A phenylalanine on a strand of prefoldin subunit 1, from Anatidae, is the landmark of this binding site: all three helices of the starting 77-residue minibinder touch it. A tyrosine lies nearby, two loop arginines flank the pair, and the target's helices supply the rest of the surface.

Target sequence: MAAPVDLELKKAFTELQAKVIDTQQKVKLADIQIEQLSKTKKHAHLTDTEIMMLVDETRMYEGVGRMFILQSKGVIHNQLLEKQRIAEEKIKELEQKKSYLERSVKEAEDNIREMLMARRAQ

Starting binder: GDDDDEELIRRRARKAFPEYRRLRGDDDVDDDDDAAMLDSFIARALDVYRSAGGSSARRRRAAAIFMRAAIDANNLQ

In silico complex, binder last:
């Protein structure tokens, strides 16, 4: 009576369970990456604030390859602003990835609901 | 004194260097390159301290800011 449809429904549920687990893992990783990026952004902002308080005669350096080169406060300020902007962009991308993953799970759930409704219509 | 400050800065630079080194990546770096990079990192921190002018506290702060900026500029690379 239900064996062929039960197997198909069972496969769909098994695939959904795997998808939910996979999604949970990816969301957890994204959250870890967002936290790391948020800390990086905060540290760059604090450092930039502190650099701008230094006396203008202060020599500063930028790491280039394995060396350091003399660099002005203004250039380092702009570099730190750019790092903050990049971190913000990456955070937005990760939040969009989380939203996509949530929708993907909902679509799989809706597919199983449609399979169940098709059974009931017969 | 200045000698005490410079020893403090060397100690702080040695503590901060592992994070800076990690962010630079490991492309073809051996033990000699690490030692040279550490020496350069210490030398630049001390030069910032020596060149900053003003009080001992302000000069120590300038060296600390250099080390943090070096790390922050390499984050996200």
């Amino acid at each position: 009576m239900a064996a062929p449809v039960d197997l198909e429904l069972k496969k769909a549920f098994t695939e959904l369970q795997a998808k939910v687990i996979d999604t949970q893992q990816k969301v957890k990783l994204a959250d870890i990456q967002i936290e790391q990026l948020s800390k990086t952004k905060k540290h760059a902002h604090l450092t930039d604030t502190e650099i701008m308080m230094l006396v203008d005669e202060t020599r500063m350096y930028e790491g280039v390859g394995r060396m350091f080169i003399l660099q002005s406060k203004g250039v380092i300020h702009n570099q730190l602003l750019e790092k903050q902007r990049i971190a913000e962009e990456k955070i937005k991308e990760l939040e969009q990835k989380k939203s996509y993953l949530e929708r993907s799970v909902k679509e799989a759930e809706d597919n199983i609901r449609e399979m169940l409704m098709a059974r009931r219509a017969q | 004194g200045d000698d005490d400050d410079e020893e403090l800065i060397r100690r702080r630079a040695r503590k901060a260097f592992p994070e800076y080194r990690r962010l630079r990546g490991d492309d073809d770096v051996d033990d000699d390159d690490d030692a040279a990079m550490l020496d350069s990192f210490i030398a630049r921190a001390l030069d910032v301290y020596r060149s900053a002018g003003g009080s001992s506290a302000r000069r120590r702060r300038a060296a600390a800011i250099f080390m943090r900026a070096a790390i922050d500029a390499n984050n996200l690379q």

All structures and outcomes here are computed, and no experiment supports the judgments of binding. Target residues are always marked as such, and the others belong to the binder.

At the start, binder helix 1 reaches target Phe68 and Gly65, helix 2 runs across target Arg66, Phe68, Tyr61 and Arg59, and helix 3 lies mainly along the target's helices. Each candidate is made from, and compared with, the best design so far, called the working design.

The first candidate has arginine in place of Ala62 and leucine in place of Ile65, both in helix 3. Ala62 grazes target Leu54 and Thr58, while Ile65 rests against target Glu50, Ile51 and Leu54. The pair ranks far worse, and no reliable binding mode emerges. A long, charged side chain may not fit beside this largely nonpolar patch, though leucine's different branching could also be responsible.

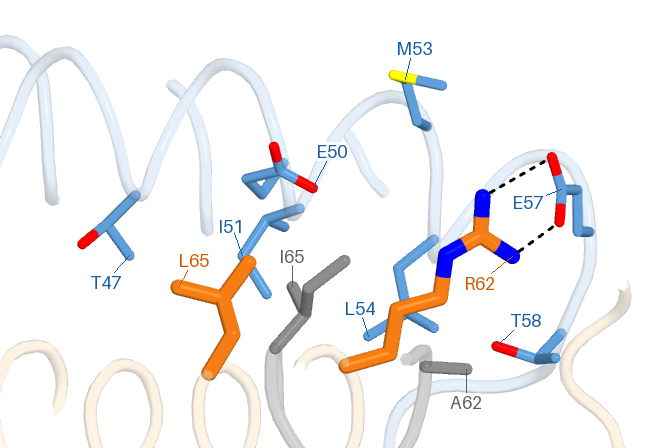
Leucine in place of Ile65 and arginine in place of Ala62, with old side chains gray, new ones orange, and target residues, including Glu50, Ile51 and Leu54, blue. These views use one predicted model apiece and draw its polar contacts as dashes; the description keeps to bonds found in a majority of the models.

In helix 2, a candidate combines arginine in place of Ala35, which has no lasting target contact, with threonine in place of Val48, which leans on target Tyr61. It is a better predicted binder and becomes the working design. Thr48 hydrogen-bonds to the backbone of target Arg59, and Phe66 picks up target Met60, while Arg35 finds no steady partner. Threonine keeps valine's shape but adds a hydroxyl, a plausible source of the gain, although the edits are not tested apart.

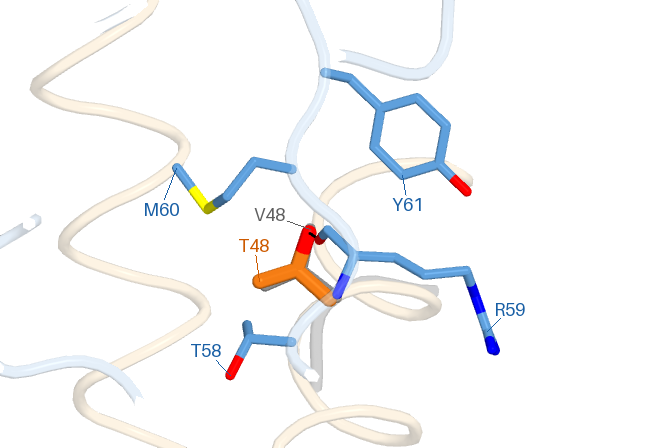
Threonine in place of Val48, beside target Thr58, Arg59, Met60 and Tyr61.

Next come isoleucine in place of Ser40 and lysine in place of Asp72. Ser40, in helix 2, only brushes target Phe68; Asp72, in helix 3, sits against target His43 and Ala44 and hydrogen-bonds to target Thr47. The combination is computed to be highly unfavorable, leaving the binder's placement uncertain. Lysine reverses the charge and cannot accept a hydrogen bond as aspartate does, and isoleucine may crowd the target strand.

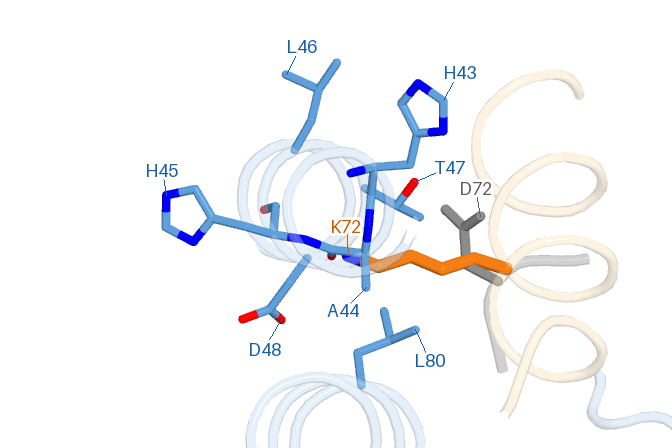
Lysine in place of Asp72, overlaid on the earlier pose near target His43, Ala44 and Thr47.

Another candidate has proline in place of Ser40, at the edge of target Phe68, and phenylalanine in place of Leu76, which meets target Thr40, Lys83 and Ala87 from the end of helix 3. It ranks worse. Pro40 now presses on target Phe68, and Phe76 keeps leucine's partners while adding target Lys41 and Ala44, but Phe66 loses target Met60. Proline lacks the backbone NH that a helix uses, so strain in helix 2 may outweigh the added contact.

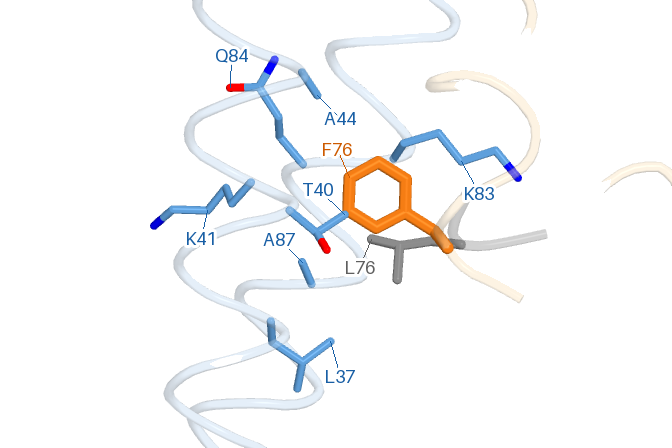
Phenylalanine in place of Leu76, among target Thr40, Lys41, Ala44, Lys83 and Ala87.

A single edit in helix 3 puts leucine in place of Ala73, whose backbone hydrogen-bonds to target Lys83. This is predicted to be advantageous and is carried forward. Leu73 keeps that bond and extends to target Gln79 and Leu80. The larger aliphatic side chain probably covers nonpolar surface on the target helix that alanine cannot reach.

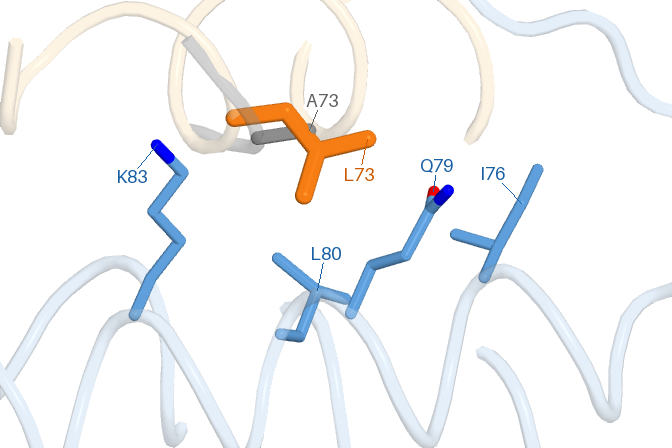
Leucine in place of Ala73, facing target Ile76, Gln79, Leu80 and Lys83.

Isoleucine in place of Arg68 is then paired with tyrosine in place of Leu73. In the working design these helix 3 residues lie against target Thr47 and against target Gln79 and Leu80, respectively. The candidate is expected to be a much weaker binder, and its complex cannot be modelled with confidence. Tyrosine may be too bulky for leucine's spot, while isoleucine removes a positive charge near target Glu50, the salt-bridge partner of Arg68 at the start.

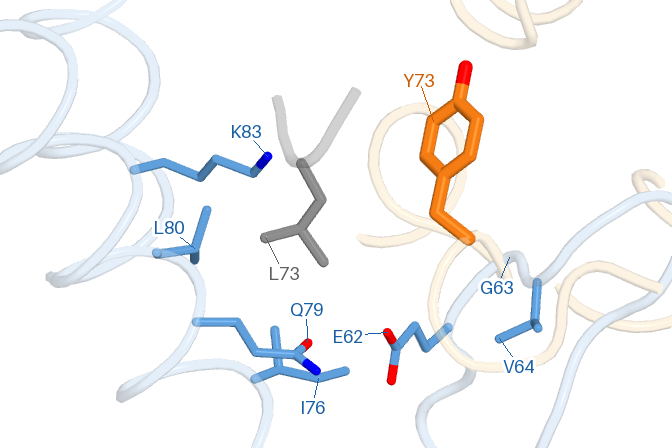
Tyrosine in place of Leu73, superimposed on the earlier pose with target Ile76, Gln79, Leu80 and Lys83.

The following candidate carries alanine in place of Asp47 and glutamine in place of Leu73. Asp47, in helix 2, forms a salt bridge with target Arg59 and both touches and hydrogen-bonds to target Tyr61; Leu73 covers target Gln79 and Leu80. Together the edits are predicted to be severely damaging. No dependable pose results, perhaps because alanine gives up the polar links while glutamine brings an amide to a partly nonpolar surface.

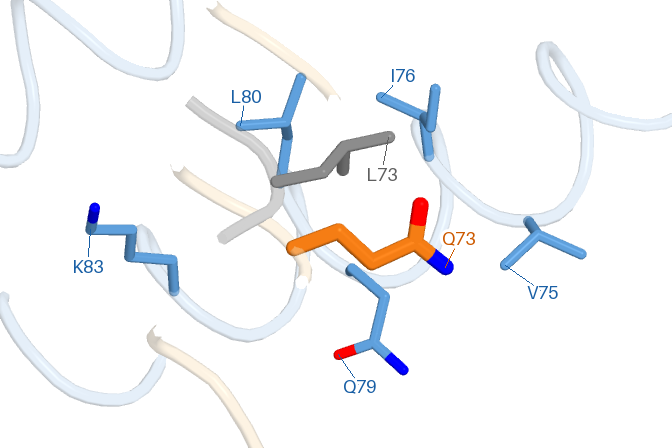
Glutamine in place of Leu73, near target Ile76, Gln79, Leu80 and Lys83.

Tryptophan goes in place of both Arg68 and Asp72, a turn apart in helix 3. Both old residues contact target Thr47, and Asp72 also meets target His43 and Ala44. The result ranks far worse. Trp68 merely skims target His43 and Thr47, and Trp72 settles on target His43 alone. Farther along, Leu73 loses its backbone bond to target Lys83 and Leu76 leaves target Ala87, suggesting that the large rings push the helix out of position.

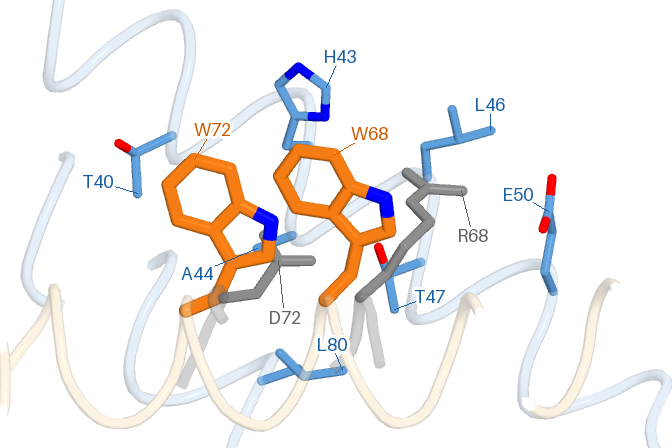
Tryptophans in place of Arg68 and Asp72, opposite target His43, Ala44, Thr47 and Glu50.

In the loop between helices 1 and 2, isoleucine is tried in place of Val29, which has no consistent target partner. The edit is predicted to be tolerated, with no clear gain, and is not kept. Ile29 reaches target Arg66, but this peripheral contact apparently adds little.

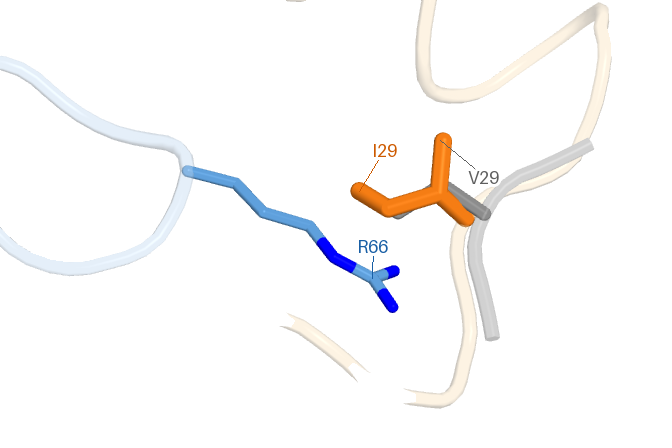
Isoleucine in place of Val29, with target Arg66.

Two helix 2 edits follow: tyrosine in place of Arg44, which lies over target Tyr61 and Phe68, and histidine in place of Asp47, the partner of target Arg59 and Tyr61. This candidate is a far poorer predicted binder, with no well-defined docking arrangement. Histidine cannot supply the negative charge for the salt bridge, and two new rings may overcrowd the target's aromatic pair.

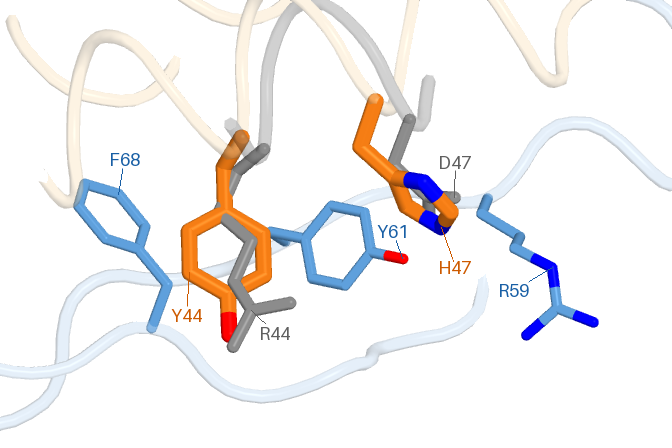
Histidine in place of Asp47 and tyrosine in place of Arg44, by target Arg59, Tyr61 and Phe68.

On the same helix, leucine in place of Met37 comes with alanine in place of Arg44. Met37 touches target Arg66, and Arg44 spans target Tyr61 and Phe68. The pair is computed to be favorable, and both edits enter the working design. Leu37 contacts target Arg66, Met67 and Phe68, while the binder's Ala44 still meets both rings. Ser40 gains contact with target Met67 and a hydrogen bond to the backbone of target Phe68, and Asp33 nestles against target Arg66, though Arg24 loses its packing against target Gly65. A smaller residue at 44 and a branched one at 37 may together seat the helix more snugly on the strand.

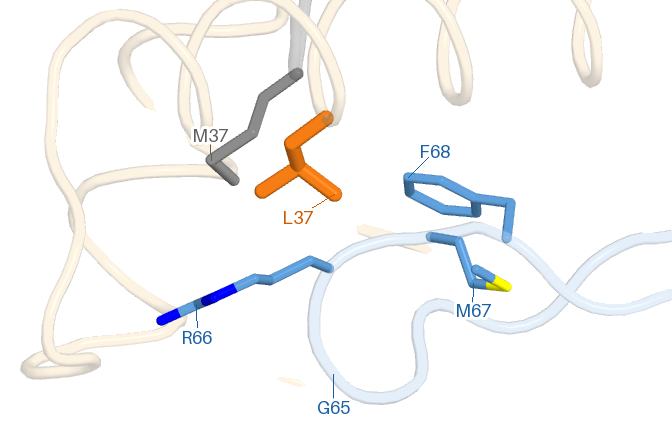
Leucine in place of Met37, alongside target Gly65, Arg66, Met67 and Phe68.

The next candidate has phenylalanine in place of Tyr20, the helix 1 contact with target Phe68, and proline in place of Leu76, which now rests on target Thr40 and Lys83. It ranks about level, so the working design stands. Phe20 keeps the aromatic contact, whereas Pro76 hardly reaches target Lys83 and Lys90. The backbones of Asn75 and Gln77 bond to target Lys83, which may offset Asp72 parting from target Ala44 and Asn75 from target Thr40.

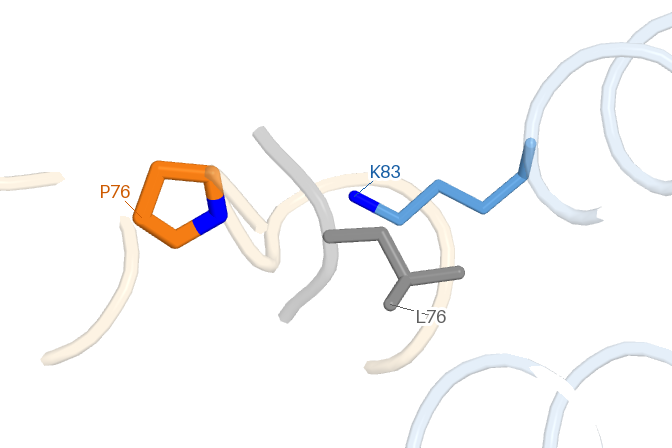
Proline in place of Leu76 near target Lys83, with the old binder laid onto the new pose.

Phenylalanine in place of Tyr20 is also combined with isoleucine in place of Val29; the tyrosine touches target Phe68, and the valine has no steady partner. Predicted binding is essentially unchanged, and neither edit is retained. Phe20 stays on target Phe68, and Ile29 grazes target Arg66. Helix 3 trades contacts, gaining target Met60 and Leu37 but losing target Ala44 and Ile76, among other shifts. The ring at position 20 seems to serve without its hydroxyl.

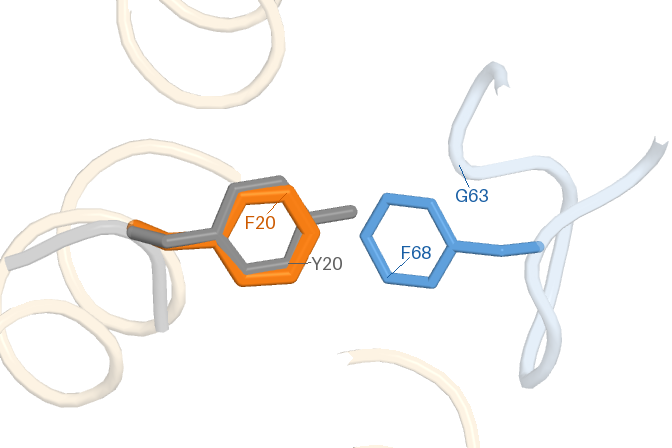
Phenylalanine in place of Tyr20, next to target Gly63 and Phe68.

Proline in place of Leu76, the neighbor of target Thr40 and Lys83, is then tested alone. It is computed to be neutral and is not adopted. Pro76 only skims target Lys90. Again the Asn75 backbone bonds to target Lys83, while Asp72 leaves target Ala44 and Asn75 leaves target Thr40. So near the chain's end, proline probably has little helix to disrupt.

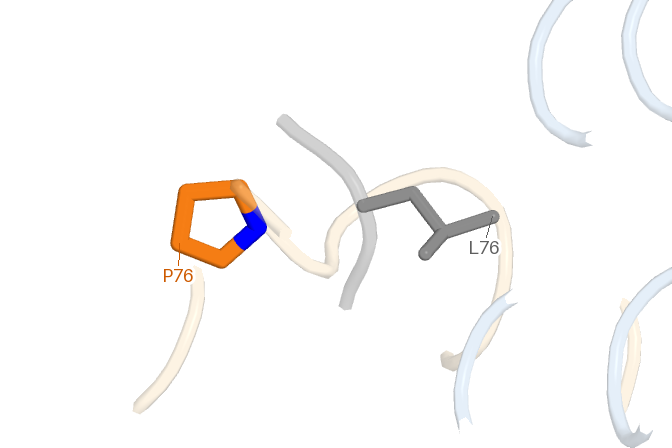
Proline in place of Leu76, with the old binder superimposed on the new pose.

Leucine in place of Asp28, a loop residue without a regular target contact, accompanies arginine in place of Leu76, which adjoins target Thr40 and Lys83. The edits are predicted to be tolerated but bring no advance, leaving the working design as it is. Leu28 brushes target Arg66, Arg76 brushes target Lys83, and the Asn75 backbone bonds to that lysine. Both positions appear too peripheral for these changes to matter much.

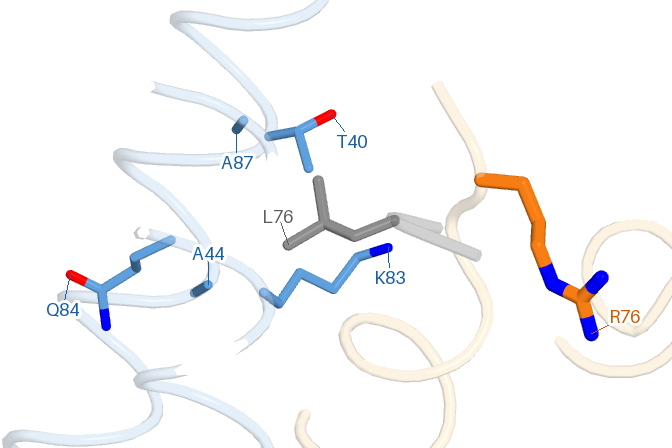
Arginine in place of Leu76, with target Thr40, Ala44, Lys83, Gln84 and Ala87.

Early in helix 2, glutamate goes in place of Asp33, which lies against target Arg66 and forms a salt bridge with it. The candidate ranks about the same and is set aside. Glu33 makes only glancing contact with that arginine, which now touches Val29 and comes close to the like-charged Arg24; Ser40 loses target Met67. These contacts do not readily explain why losing the salt bridge costs so little.

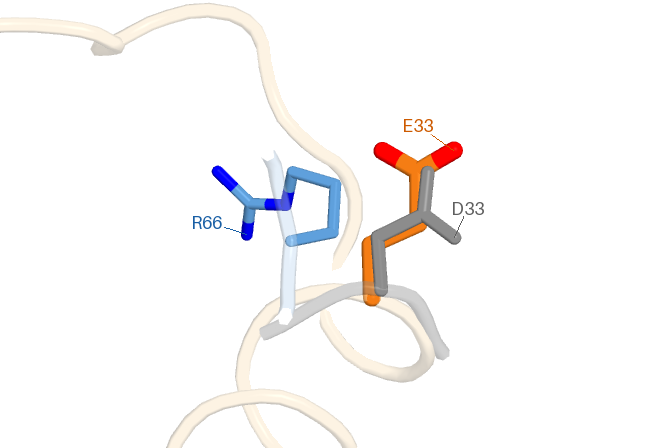
Glutamate in place of Asp33, beside target Arg66.

Asparagine in place of Asp47 is joined by phenylalanine in place of Leu73. The aspartate engages target Arg59 and Tyr61, and the leucine now contacts target Ile76, Gln79 and Leu80. This candidate is expected to be a weaker binder. Asn47 preserves the interactions with target Tyr61 but not the salt bridge. Phe73 meets target Gln79 and Lys83, missing both aliphatic partners; Ala70 loses target Phe68, and Leu76 gains target Gln84. The missing charge, the ring's poorer fit or both could account for the decline.

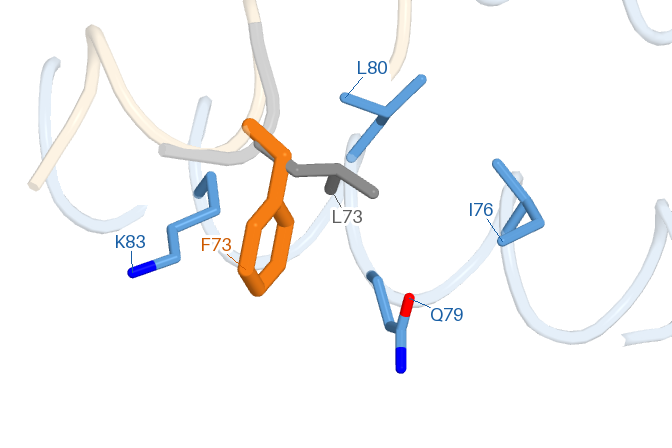
Phenylalanine in place of Leu73, among target Ile76, Gln79, Leu80 and Lys83.

Another helix 2 candidate has tryptophan in place of Ala36, which just reaches target Arg66, and phenylalanine in place of Asp47, which bonds to target Arg59 and Tyr61. It is computed to be strongly unfavorable, and its position on the target is unresolved. Phenylalanine can make neither of aspartate's polar interactions, and tryptophan may add a clash at the target loop.

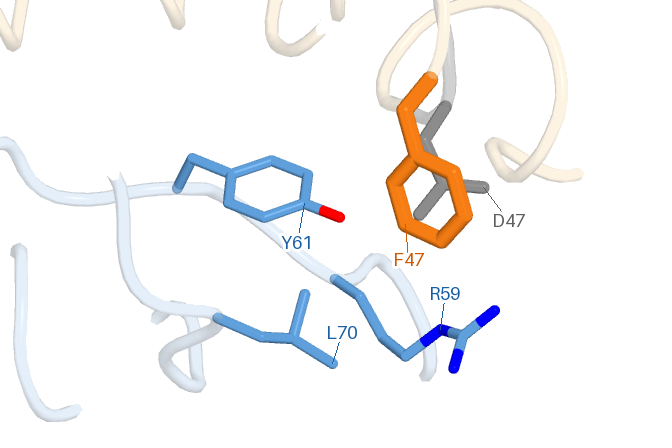
Phenylalanine in place of Asp47, near target Arg59, Tyr61 and Leu70.

The best design overall has arginine in place of Ala35, leucine in place of Met37, alanine in place of Arg44, threonine in place of Val48 and leucine in place of Ala73. It is a far better predicted binder than the starting design, and its interface is modelled with confidence.

Final binder: GDDDDEELIRRRARKAFPEYRRLRGDDDVDDDDDRALLDSFIAAALDTYRSAGGSSARRRRAAAIFMRAAIDLNNLQ

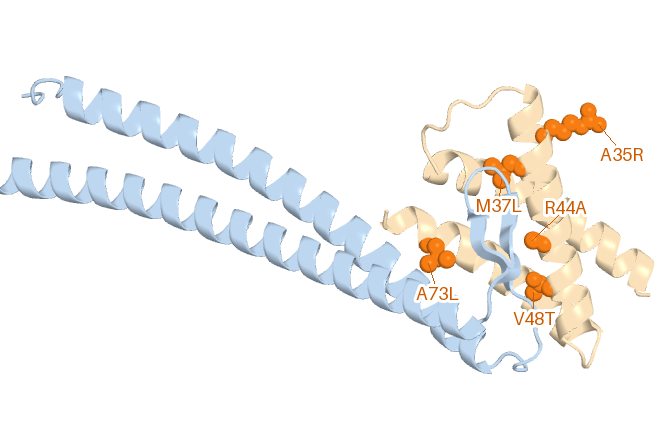
The final complex, with the target pale blue, the binder pale orange and side chains that differ from the start as orange spheres.

The predictions favor a binder that surrounds target Phe68 and Tyr61 closely, with aromatic residues at 20, 41 and 66, leucine at 37 together with alanine at 44, and small side chains at 40 and 70. Around that core they favor specific polar partners: aspartate at 47 for target Arg59 and Tyr61, and hydroxyl-bearing residues at 40, 48 and 51 for the target's backbone. Along helix 3, the preferred set is isoleucine at 65, aspartate at 72 and leucine at 73, with arginines at 61 and 68 opposite target Glu50. Of the retained edits, only Leu73 has its benefit shown in isolation.

The computed outcomes argue against removing the charge at 47, replacing Asp72 with a bulky or positive residue, putting rings or an amide at 73, placing proline or isoleucine at 40, and disturbing positions 62, 65 or 68, though each warning rests on paired edits. Loop positions 28 and 29 and position 76 near the chain's end appear permissive, as do conservative changes at 20 and 33, but none of the substitutions tried there offers a predicted gain.